# A nanobody interface on an ArnR1-like winged helix-turn-helix protein

The site on this ArnR1-like winged helix-turn-helix domain-containing protein posed a mixed chemical problem. A binder had to cover methionine, leucine and alanine on a helical surface while also accommodating a neighboring lysine and the polar backbone where a helix gives way to a loop.

Target sequence: MTLKNSANINPPLSDSEIEELTSFKYLLGDFGIQIASAIYKGAQNDDAIMMLSGVPMVCVTGRLPVLINLKLVEIIDSKYMITQKGCNFLKCINEC

Starting nanobody (VHH) sequence: QVQLQESGGGLVAAGGSLRLSCAASGNISSFLVMGWYRQAPGKERELVASIFVNGVTEYADSVKGRFTISRDNAKNTVYLAMASLKPEDTAVYYCAAISQGPGFYRYTDPEAYKYWGQGTQVTVSS

Folding the sequences together gives this model.
């Protein structure tokens, strides 16, 4: 059992981590951010990503390899899953 | 085939609270999105709260801080807790759901939703 109310306290992001994650904003553009957000909400395939993001299918399929290469998204059992780095990215751009 | 049934509506004084329930005949944990819409007379349906398959929630600005969407997967029920109610909240409230599968509409568009309840009236008196 972890700590009180079972919280794992993740260390705060360093300044260099914040700069890296913030730079992904420009690389990914609005479509990439919207795709990552859809996966964060639980979309696991292209159709669900399109429905939760509103991004056209050709752009979904074109941007997913970039998200995977940046380690923001991974494939587990043929399903797209947000990574911890992906969660941190989305939190950073909404709070930074 | 999933059926949705709302309950908990009624007449309440301004500043009061209500809790709406949406009972589903099927497993709600498999839906991509469940949401609450409302429709006042002469107005279009408005999405006021959403809960996504992984539990993330979203709210319309007009209800943020006053309404809370939640779910109980064991009971196949989604709730809308409404506090600090205003006369402007008077509407028929609908529960709606998007299942997995092909789709052409974003979840904010009512046409994305395959399943709808029949609605429950909420009336907030001044």
């Amino acid at each position: 059992m972890t700590l009180k109310n079972s919280a794992n306290i993740n260390p705060p992001l360093s300044d260099s981590e914040i700069e890296e994650l913030t730079s992904f904003k420009y690389l990914l553009g609005d479509f990439g951010i919207q795709i990552a957000s859809a996966i964060y909400k639980g979309a696991q395939n292209d159709d669900a990503i399109m429905m939760l993001s509103g991004v056209p299918m050709v752009c979904v399929t074109g941007r997913l390899p970039v998200l995977i290469n940046l380690k923001l998204v991974e494939i587990i059992d043929s399903k797209y899953m947000i990574t911890q780095k992906g969660c941190n990215f989305l939190k950073c751009i909404n709070e930074c | 085939q999933v059926q949705l049934q709302e309950s908990g509506g009624g007449l309440v004084a301004a500043g009061g609270s209500l809790r709406l329930s949406c009972a589903a005949s099927g497993n709600i944990s498999s839906f991509l999105v469940m949401g609450w819409y409302r429709q006042a007379p002469g107005k279009e349906r408005e999405l006021v709260a959403s809960i996504f398959v992984n539990g993330v929630t979203e709210y319309a600005d007009s209800v943020k801080g006053r309404f809370t969407i939640s779910r109980d997967n064991a009971k196949n029920t989604v709730y809308l807790a409404m506090a600090s109610l205003k006369p402007e909240d008077t509407a028929v409230y609908y529960c709606a759901a998007i299942s997995q599968g092909p789709g052409f509409y974003r979840y904010t568009d009512p046409e994305a939703y395959k399943y709808w309840g029949q609605g429950t009236q909420v009336t907030v008196s001044s």

All structures and binding effects described here were predicted by computation, and none was measured. Residues are numbered sequentially along each chain, without an antibody numbering scheme.

In the starting model, binder L32 in CDR1 lay against target A48, M51 and L52. In CDR2, binder F52, V53, N54 and V56 gathered around target Y40 to G42, and binder E58 formed a salt bridge with target K41. In CDR3, binder I98, R106 and Y107 covered target M51 to G54. Each trial was made from, and compared with, the best design up to that point, called the working design.

## CDR2 and the surface around target K41 and L52

In trial 1, with F52E, the predicted affinity of the binder for the target fell sharply. Binder F52 had rested against target K41 and L52, and the variant could not be placed reliably on the target. Although glutamate can pair with lysine, the ring probably served to cover the leucine and the hydrocarbon part of the lysine, a setting in which a carboxylate is costly to bury.

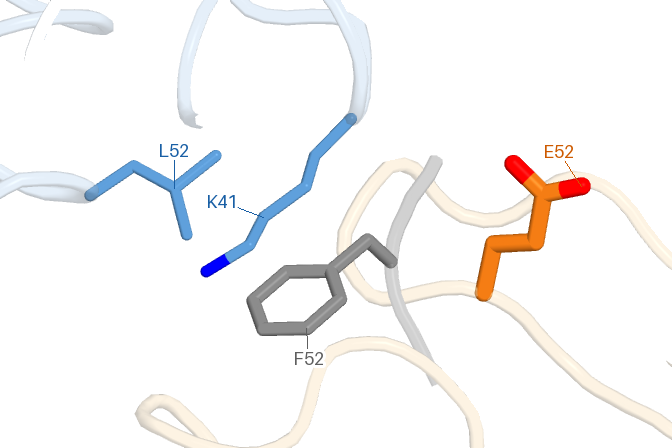
F52E beside target K41 and L52, with the old side chain in gray, the new one in orange and target residues in blue. Dashes in these pictures mark polar contacts in a single prediction; a bond that most other predictions lack is treated as absent in the text.

In trial 2, the effect of F52Q/N54W/R106V on computed binding was strongly negative. Besides removing the ring at binder position 52, the mutations replaced N54, which had hydrogen-bonded to the backbone of target Y40, and R106, which had lain along target S53 and G54. No dependable complex emerged, and the loss could not be assigned to any one mutation.

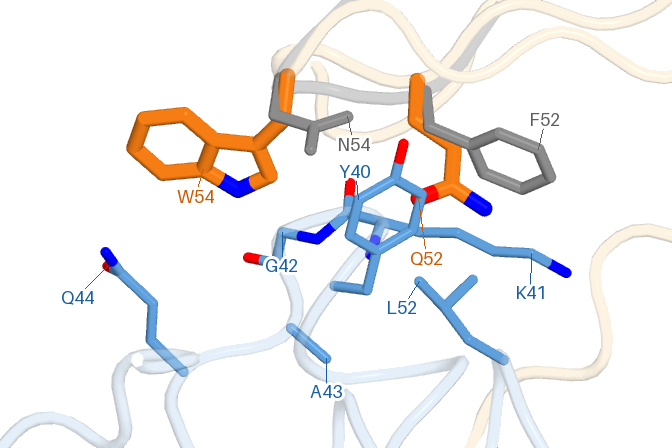
N54W and F52Q laid onto the earlier design's pose, near target Y40 to Q44 and L52.

In terms of predicted binding, L32Y/N54V/I98S in trial 3 was a large step backward from the working design. Binder L32 and I98 had both contacted target M51, and the variant's position was uncertain. Tyrosine may have crowded the helix, serine offered less nonpolar surface than isoleucine, and valine could not reproduce the side-chain hydrogen bond of binder N54. The starting sequence remained the working design.

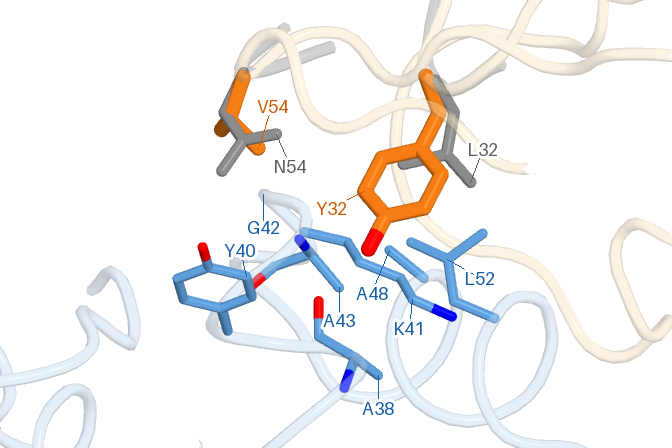
L32Y and N54V laid onto the earlier design's pose, with target residues including Y40, K41, A48 and L52.

## CDR3 along target D47 to M51

In the F104K variant of trial 4, modelled recognition of the target was improved over the working design. Both the phenylalanine and the lysine only grazed target M50, so direct contacts did not explain the gain. Lysine may have suited a largely exposed position better than an aromatic ring did. F104K was carried forward.

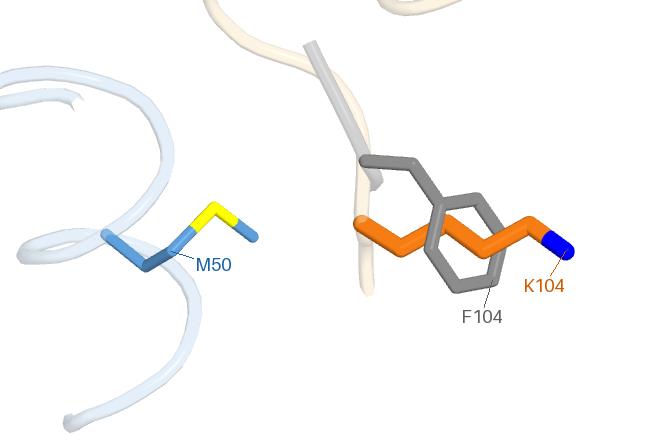
F104K beside target M50.

With G103D in trial 5, the predicted affinity fell. The backbone of binder G103 had hydrogen-bonded to target D47, whereas the aspartate lost that bond and only brushed target M50. Repulsion from target D47 or reduced backbone freedom could have shifted the loop. A new hydrogen bond from binder R106 to the backbone of target L52 did not make up the difference.

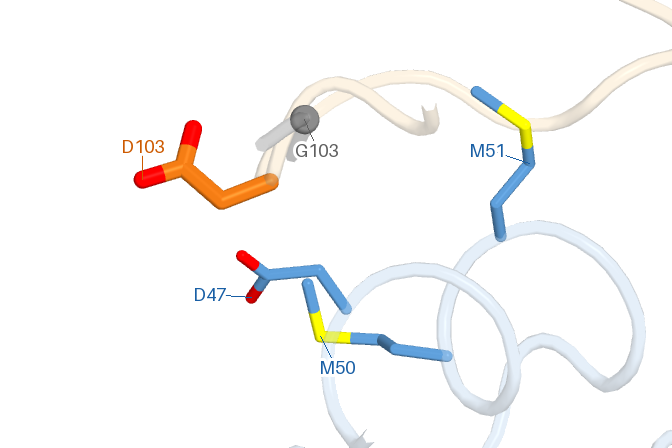
G103D with target D47, M50 and M51.

The computed effect of L32P/P102F/G103P on binding in trial 6 was strongly negative. In the working design, binder L32 contacted target A43, A48 and L52, while binder P102 lay at the edge of target D47. The variant had no well-defined binding mode. Proline restricts the backbone and lacks an amide hydrogen, so the new prolines may have distorted either CDR1 or CDR3.

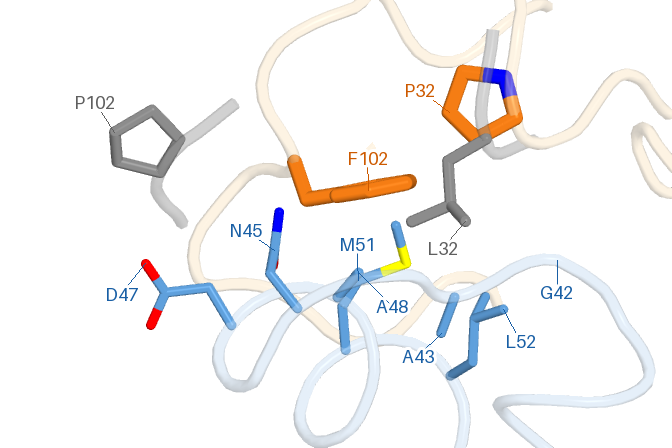
L32P and P102F with target residues including A43, D47, A48 and L52.

In trial 7, G103R/Y107F/A112S was a major setback in predicted binding. Binder F107 preserved the tyrosine's backbone-to-backbone hydrogen bond with target M51 and its contact with target L52. Neither R103 nor S112 of the binder held a steady contact, so the bond to target D47 and a marginal contact with target M51 disappeared. These losses offered a plausible cause, although a role for the tyrosine hydroxyl was not excluded.

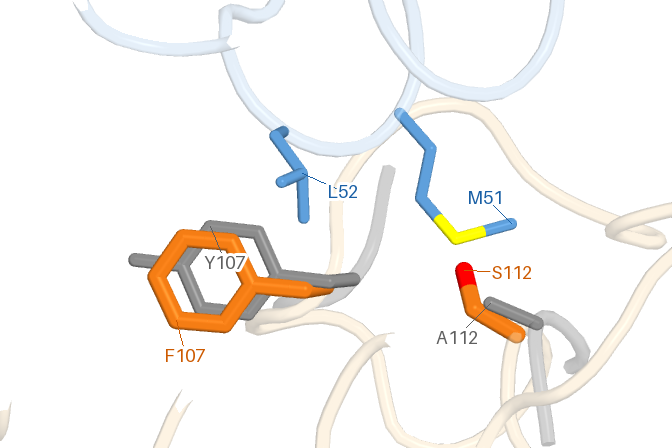
Y107F and A112S with target M51 and L52.

## The target backbone at Y40 and K41, and the adjoining helix

In the N54V/Y105I/R106N variant of trial 8, predicted recognition was far poorer than in the working design. Binder N54 had hydrogen-bonded to the backbone of target Y40 and, through its own backbone, to that of target K41. Binder Y105 had skimmed target M50 and M51, and binder R106 had covered target S53 and G54. No reliable complex was obtained, possibly because valine put a branched, nonpolar group against polar backbone.

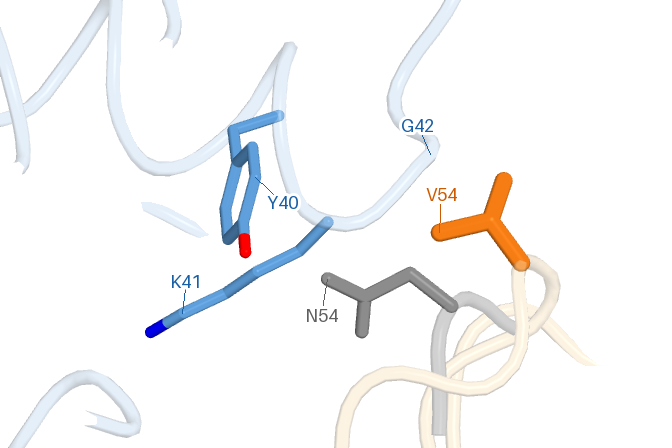
N54V beside target Y40, K41 and G42.

With L32F/G101N/Y107G in trial 9, the expected affinity dropped steeply. Binder G101 had made only a glancing contact with target D47, but binder L32 and Y107 had both leaned on target L52. Enlarging one of those side chains and deleting the other may have spoiled the fit around the leucine, although the variant's placement was too uncertain to show this.

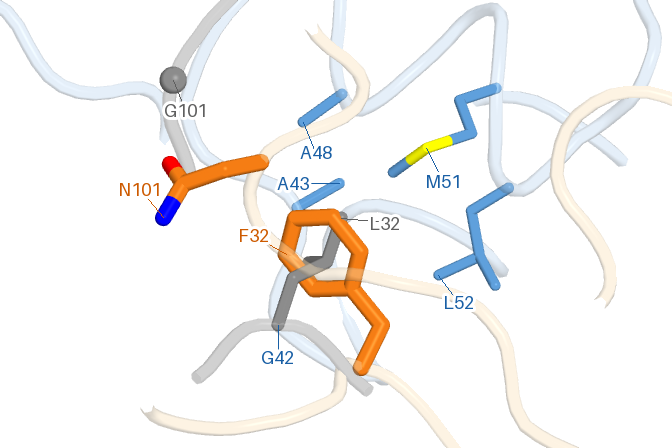
L32F and G101N with target G42, A43, A48, M51 and L52.

In trial 10, the effect of N54S/G101E/P102S on predicted binding was positive. Binder S54 kept the asparagine's hydrogen bonds and added one from its side chain to the backbone of target K41. Binder E101 settled against target D47, A48 and M51, while binder S102 stayed peripheral. Binder L32 also gained contact with target M51, and binder V56 with target Y40 and K41, although binder G103 lost its bond to target D47.

The short hydroxyl side chain appeared well matched to the target backbone, and glutamate supplied surface that glycine lacked, but their contributions were not separated. All three mutations entered the working design.

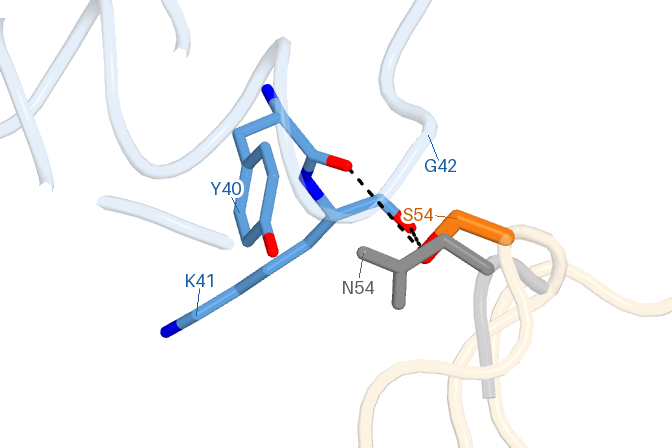
N54S beside target Y40, K41 and G42.

In terms of computed binding, L32P/S54N/Y105R in trial 11 was a large step backward. The mutations removed the binder leucine that covered target A48, M51 and L52, reversed the recent serine substitution, and replaced a tyrosine that scarcely reached target M51. As in trial 6, a variant containing L32P could not be positioned with confidence, though other mutations accompanied it both times.

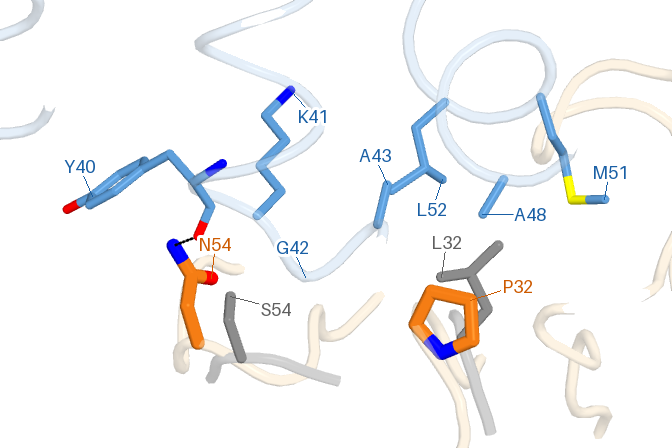
L32P and S54N with target residues including Y40, K41, A48, M51 and L52.

In the S54E/S102R/G103W variant of trial 12, modelled recognition was poorer. Binder E54 retained the backbone-to-backbone bond with target K41 but lost the serine's side-chain hydrogen bonds, and binder R102 only brushed target M51. Binder W103 spread over target D47, A48 and M51, while binder E101 lost contact with the first two and binder L32 exchanged target M51 for G42. The tryptophan therefore seemed mainly to displace existing contacts.

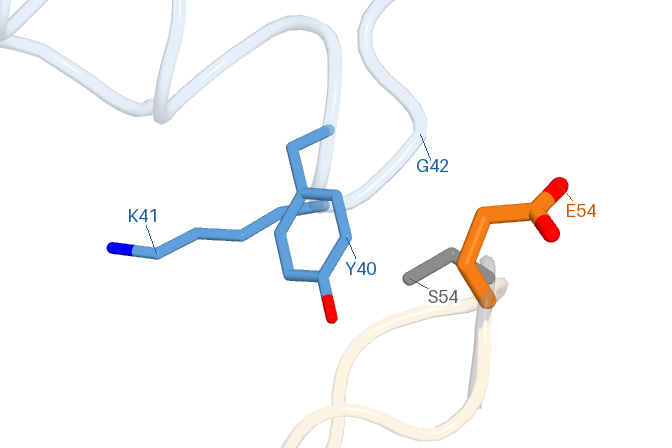
S54E beside target Y40, K41 and G42.

## The CDR3 rim near target N45 and M51

With Q100V/Y105H/K114D in trial 13, the predicted affinity rose. Binder positions 100 and 105 only grazed target M51 before and after, and position 114 had no steady contact in either form. The visible change was at binder E101, which gained a hydrogen bond to target N45 and no longer lay against target D47. An amide is a better partner for glutamate than another carboxylate, so the benefit may have come indirectly through the shape of the loop. The three mutations were carried forward together.

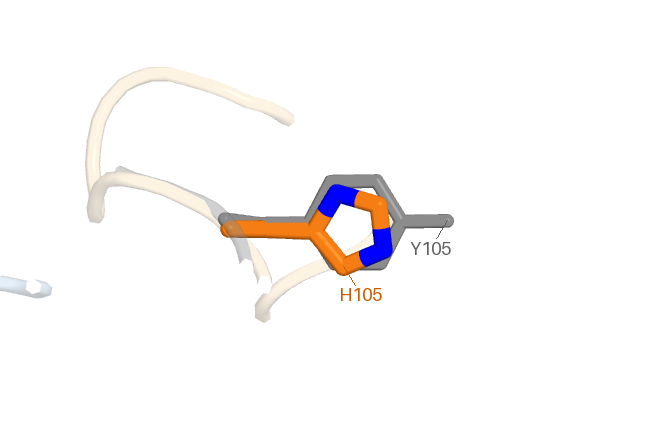
Y105H, with no target residue close enough to be drawn.

In trial 14, the effect of S54N/H105P/Y107W on computed binding was strongly negative. Binder W107 kept the backbone bond to target M51 and, along with binder K104, gained packing against that methionine, while binder P105 remained marginal. However, binder N54 lacked the serine's side-chain bond to the backbone of target K41, and binder E101 lost its contacts with target N45 and A48. Extra coverage of the methionine apparently did not offset these losses.

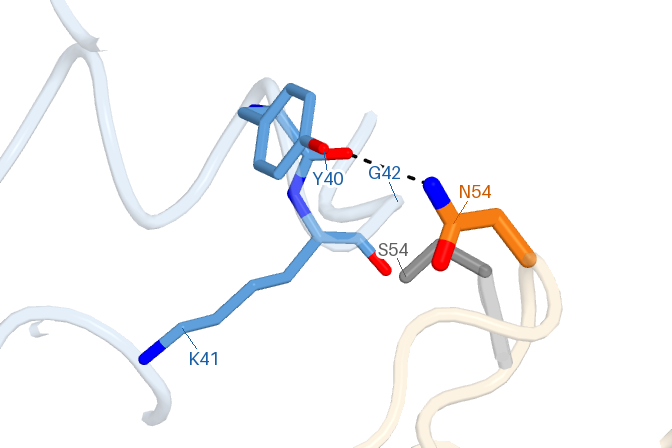
S54N beside target Y40, K41 and G42.

## The side chains surrounding target L52

In trial 15, L32I/F52H/S102N set predicted binding far behind that of the working design. Binder L32 and F52 had both contacted target L52, whereas binder S102 had only skirted target D47 and M51. The variant yielded no trustworthy complex. Altered branching at position 32 and a smaller, more polar ring at position 52 could each have loosened the nonpolar fit.

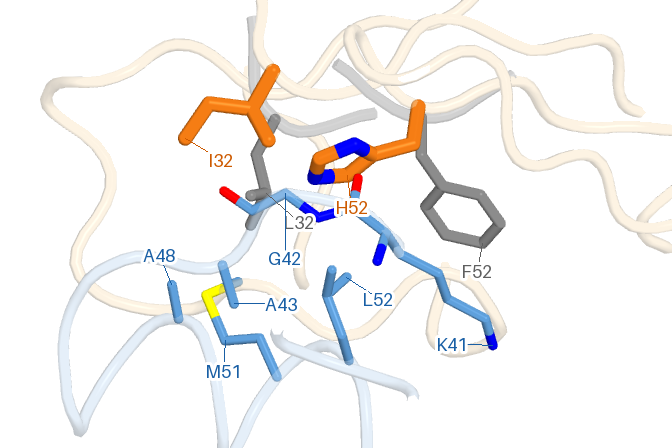
L32I and F52H laid onto the earlier design's pose, with target residues including K41, A48, M51 and L52.

In the F52L/S54T/E58D variant of trial 16, expected recognition was far poorer. All three original binder residues had engaged target K41: F52 by packing, S54 by hydrogen bonds and E58 by a salt bridge. Each mutation preserved the broad chemical class, yet the binding mode became uncertain. This suggested that side-chain length and shape mattered around the lysine.

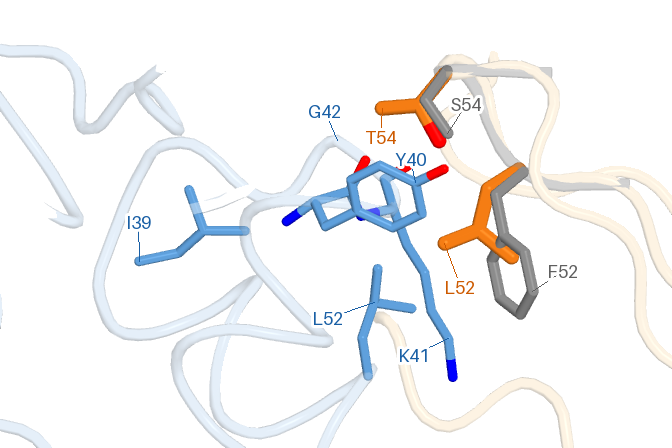
S54T and F52L laid onto the earlier design's pose, near target I39 to G42 and L52.

With Y107R in trial 17, the predicted affinity fell sharply. Binder Y107 had rested on target L52 while its backbone bonded to that of target M51. Arginine could in principle make the same backbone bond, but the variant was not placed reliably. Because phenylalanine and tryptophan had both retained the bond, an aromatic ring probably helped to hold this segment in position.

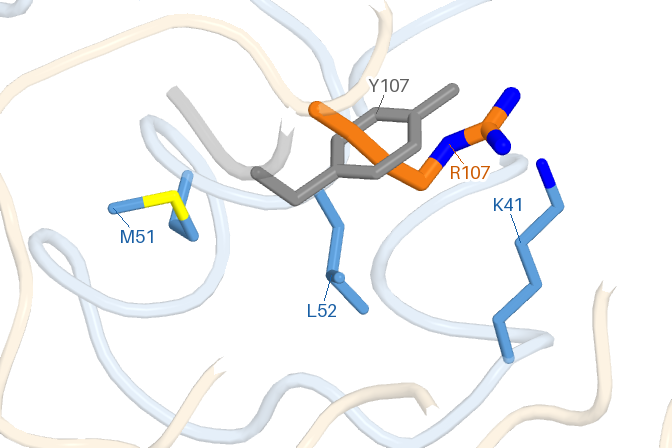
Y107R with target K41, M51 and L52.

The modelled effect of E101G/H105I/Y107W on binding in trial 18 was negative. Binder W107 again added contact with target M51, and binder I105 stayed at the fringe. Glycine at binder position 101 gave up the hydrogen bond to target N45 and close contact with target A48, and binder L32 drew away from target M51. The result was consistent with a useful role for the glutamate, without isolating it.

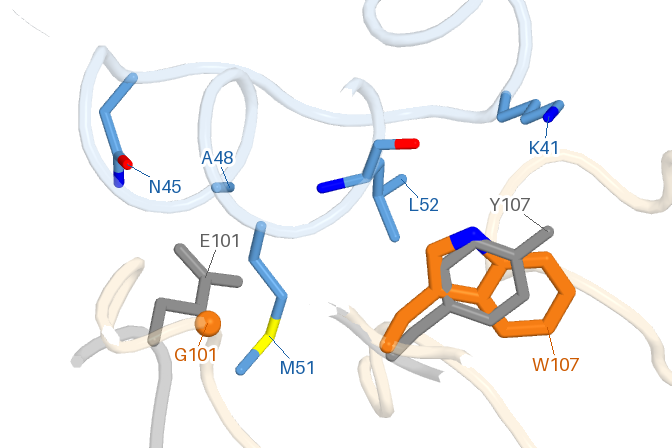
Y107W and E101G with target K41, N45, A48, M51 and L52.

In terms of predicted binding, F52A/V56W/A112G in trial 19 was a large step backward. Alanine removed the ring that had covered target K41 and L52, and tryptophan added bulk where binder V56 had fitted against target Y40 and K41. Binder A112 had only just reached target M51. No dependable complex was obtained, so a cavity and crowding in CDR2 both remained possible explanations.

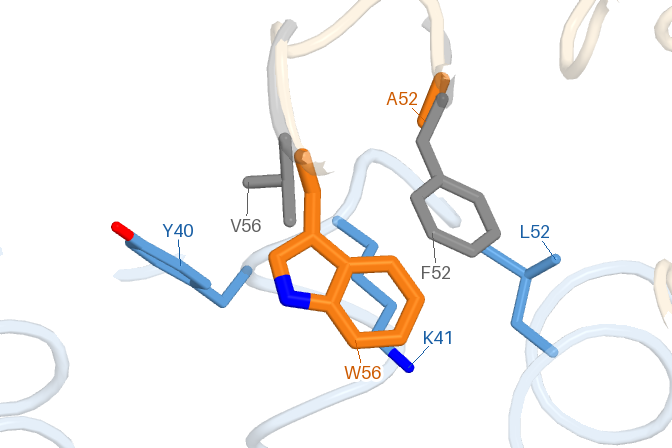
V56W and F52A laid onto the earlier design's pose, near target Y40, K41 and L52.

## The whole interface

The best design overall was that of trial 13, which carried N54S/Q100V/G101E/P102S/F104K/Y105H/K114D. Its predicted binding was far better than that of the starting nanobody, and its interface was modelled with confidence.

Final sequence: QVQLQESGGGLVAAGGSLRLSCAASGNISSFLVMGWYRQAPGKERELVASIFVSGVTEYADSVKGRFTISRDNAKNTVYLAMASLKPEDTAVYYCAAISVESGKHRYTDPEAYDYWGQGTQVTVSS

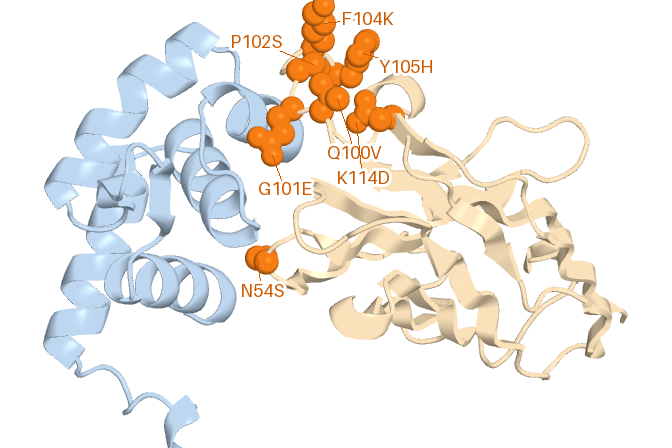
The final complex, with the target in pale blue, the binder in pale orange and side chains that differ from the start as orange spheres.

The predictions favored a closely fitted, largely nonpolar cover for target A48, M51 and L52, supplied by binder L32, F52, I98 and Y107. The case for aromatic residues at binder positions 52 and 107 was the most direct, since a charged replacement at either was enough to cause a large predicted loss. Binder L32 and I98, like R106 over target S53 and G54, were changed only in combinations.

Around target Y40 to G42, the favored binder had a small hydrogen-bond donor, serine, at position 54, compact valines at 53 and 56, and glutamate at 58 to reach the lysine. In CDR3, it had glutamate at 101 bonded to target N45, glycine at 103 and lysine at the peripheral position 104. Of the retained mutations, only F104K was tested alone.

The predictions argued against charge in the aromatic core and aspartate at binder position 103. Less directly, they also disfavored replacing binder L32, putting larger or branched residues at binder position 54, and adding bulk against target M51 at the expense of existing hydrogen bonds.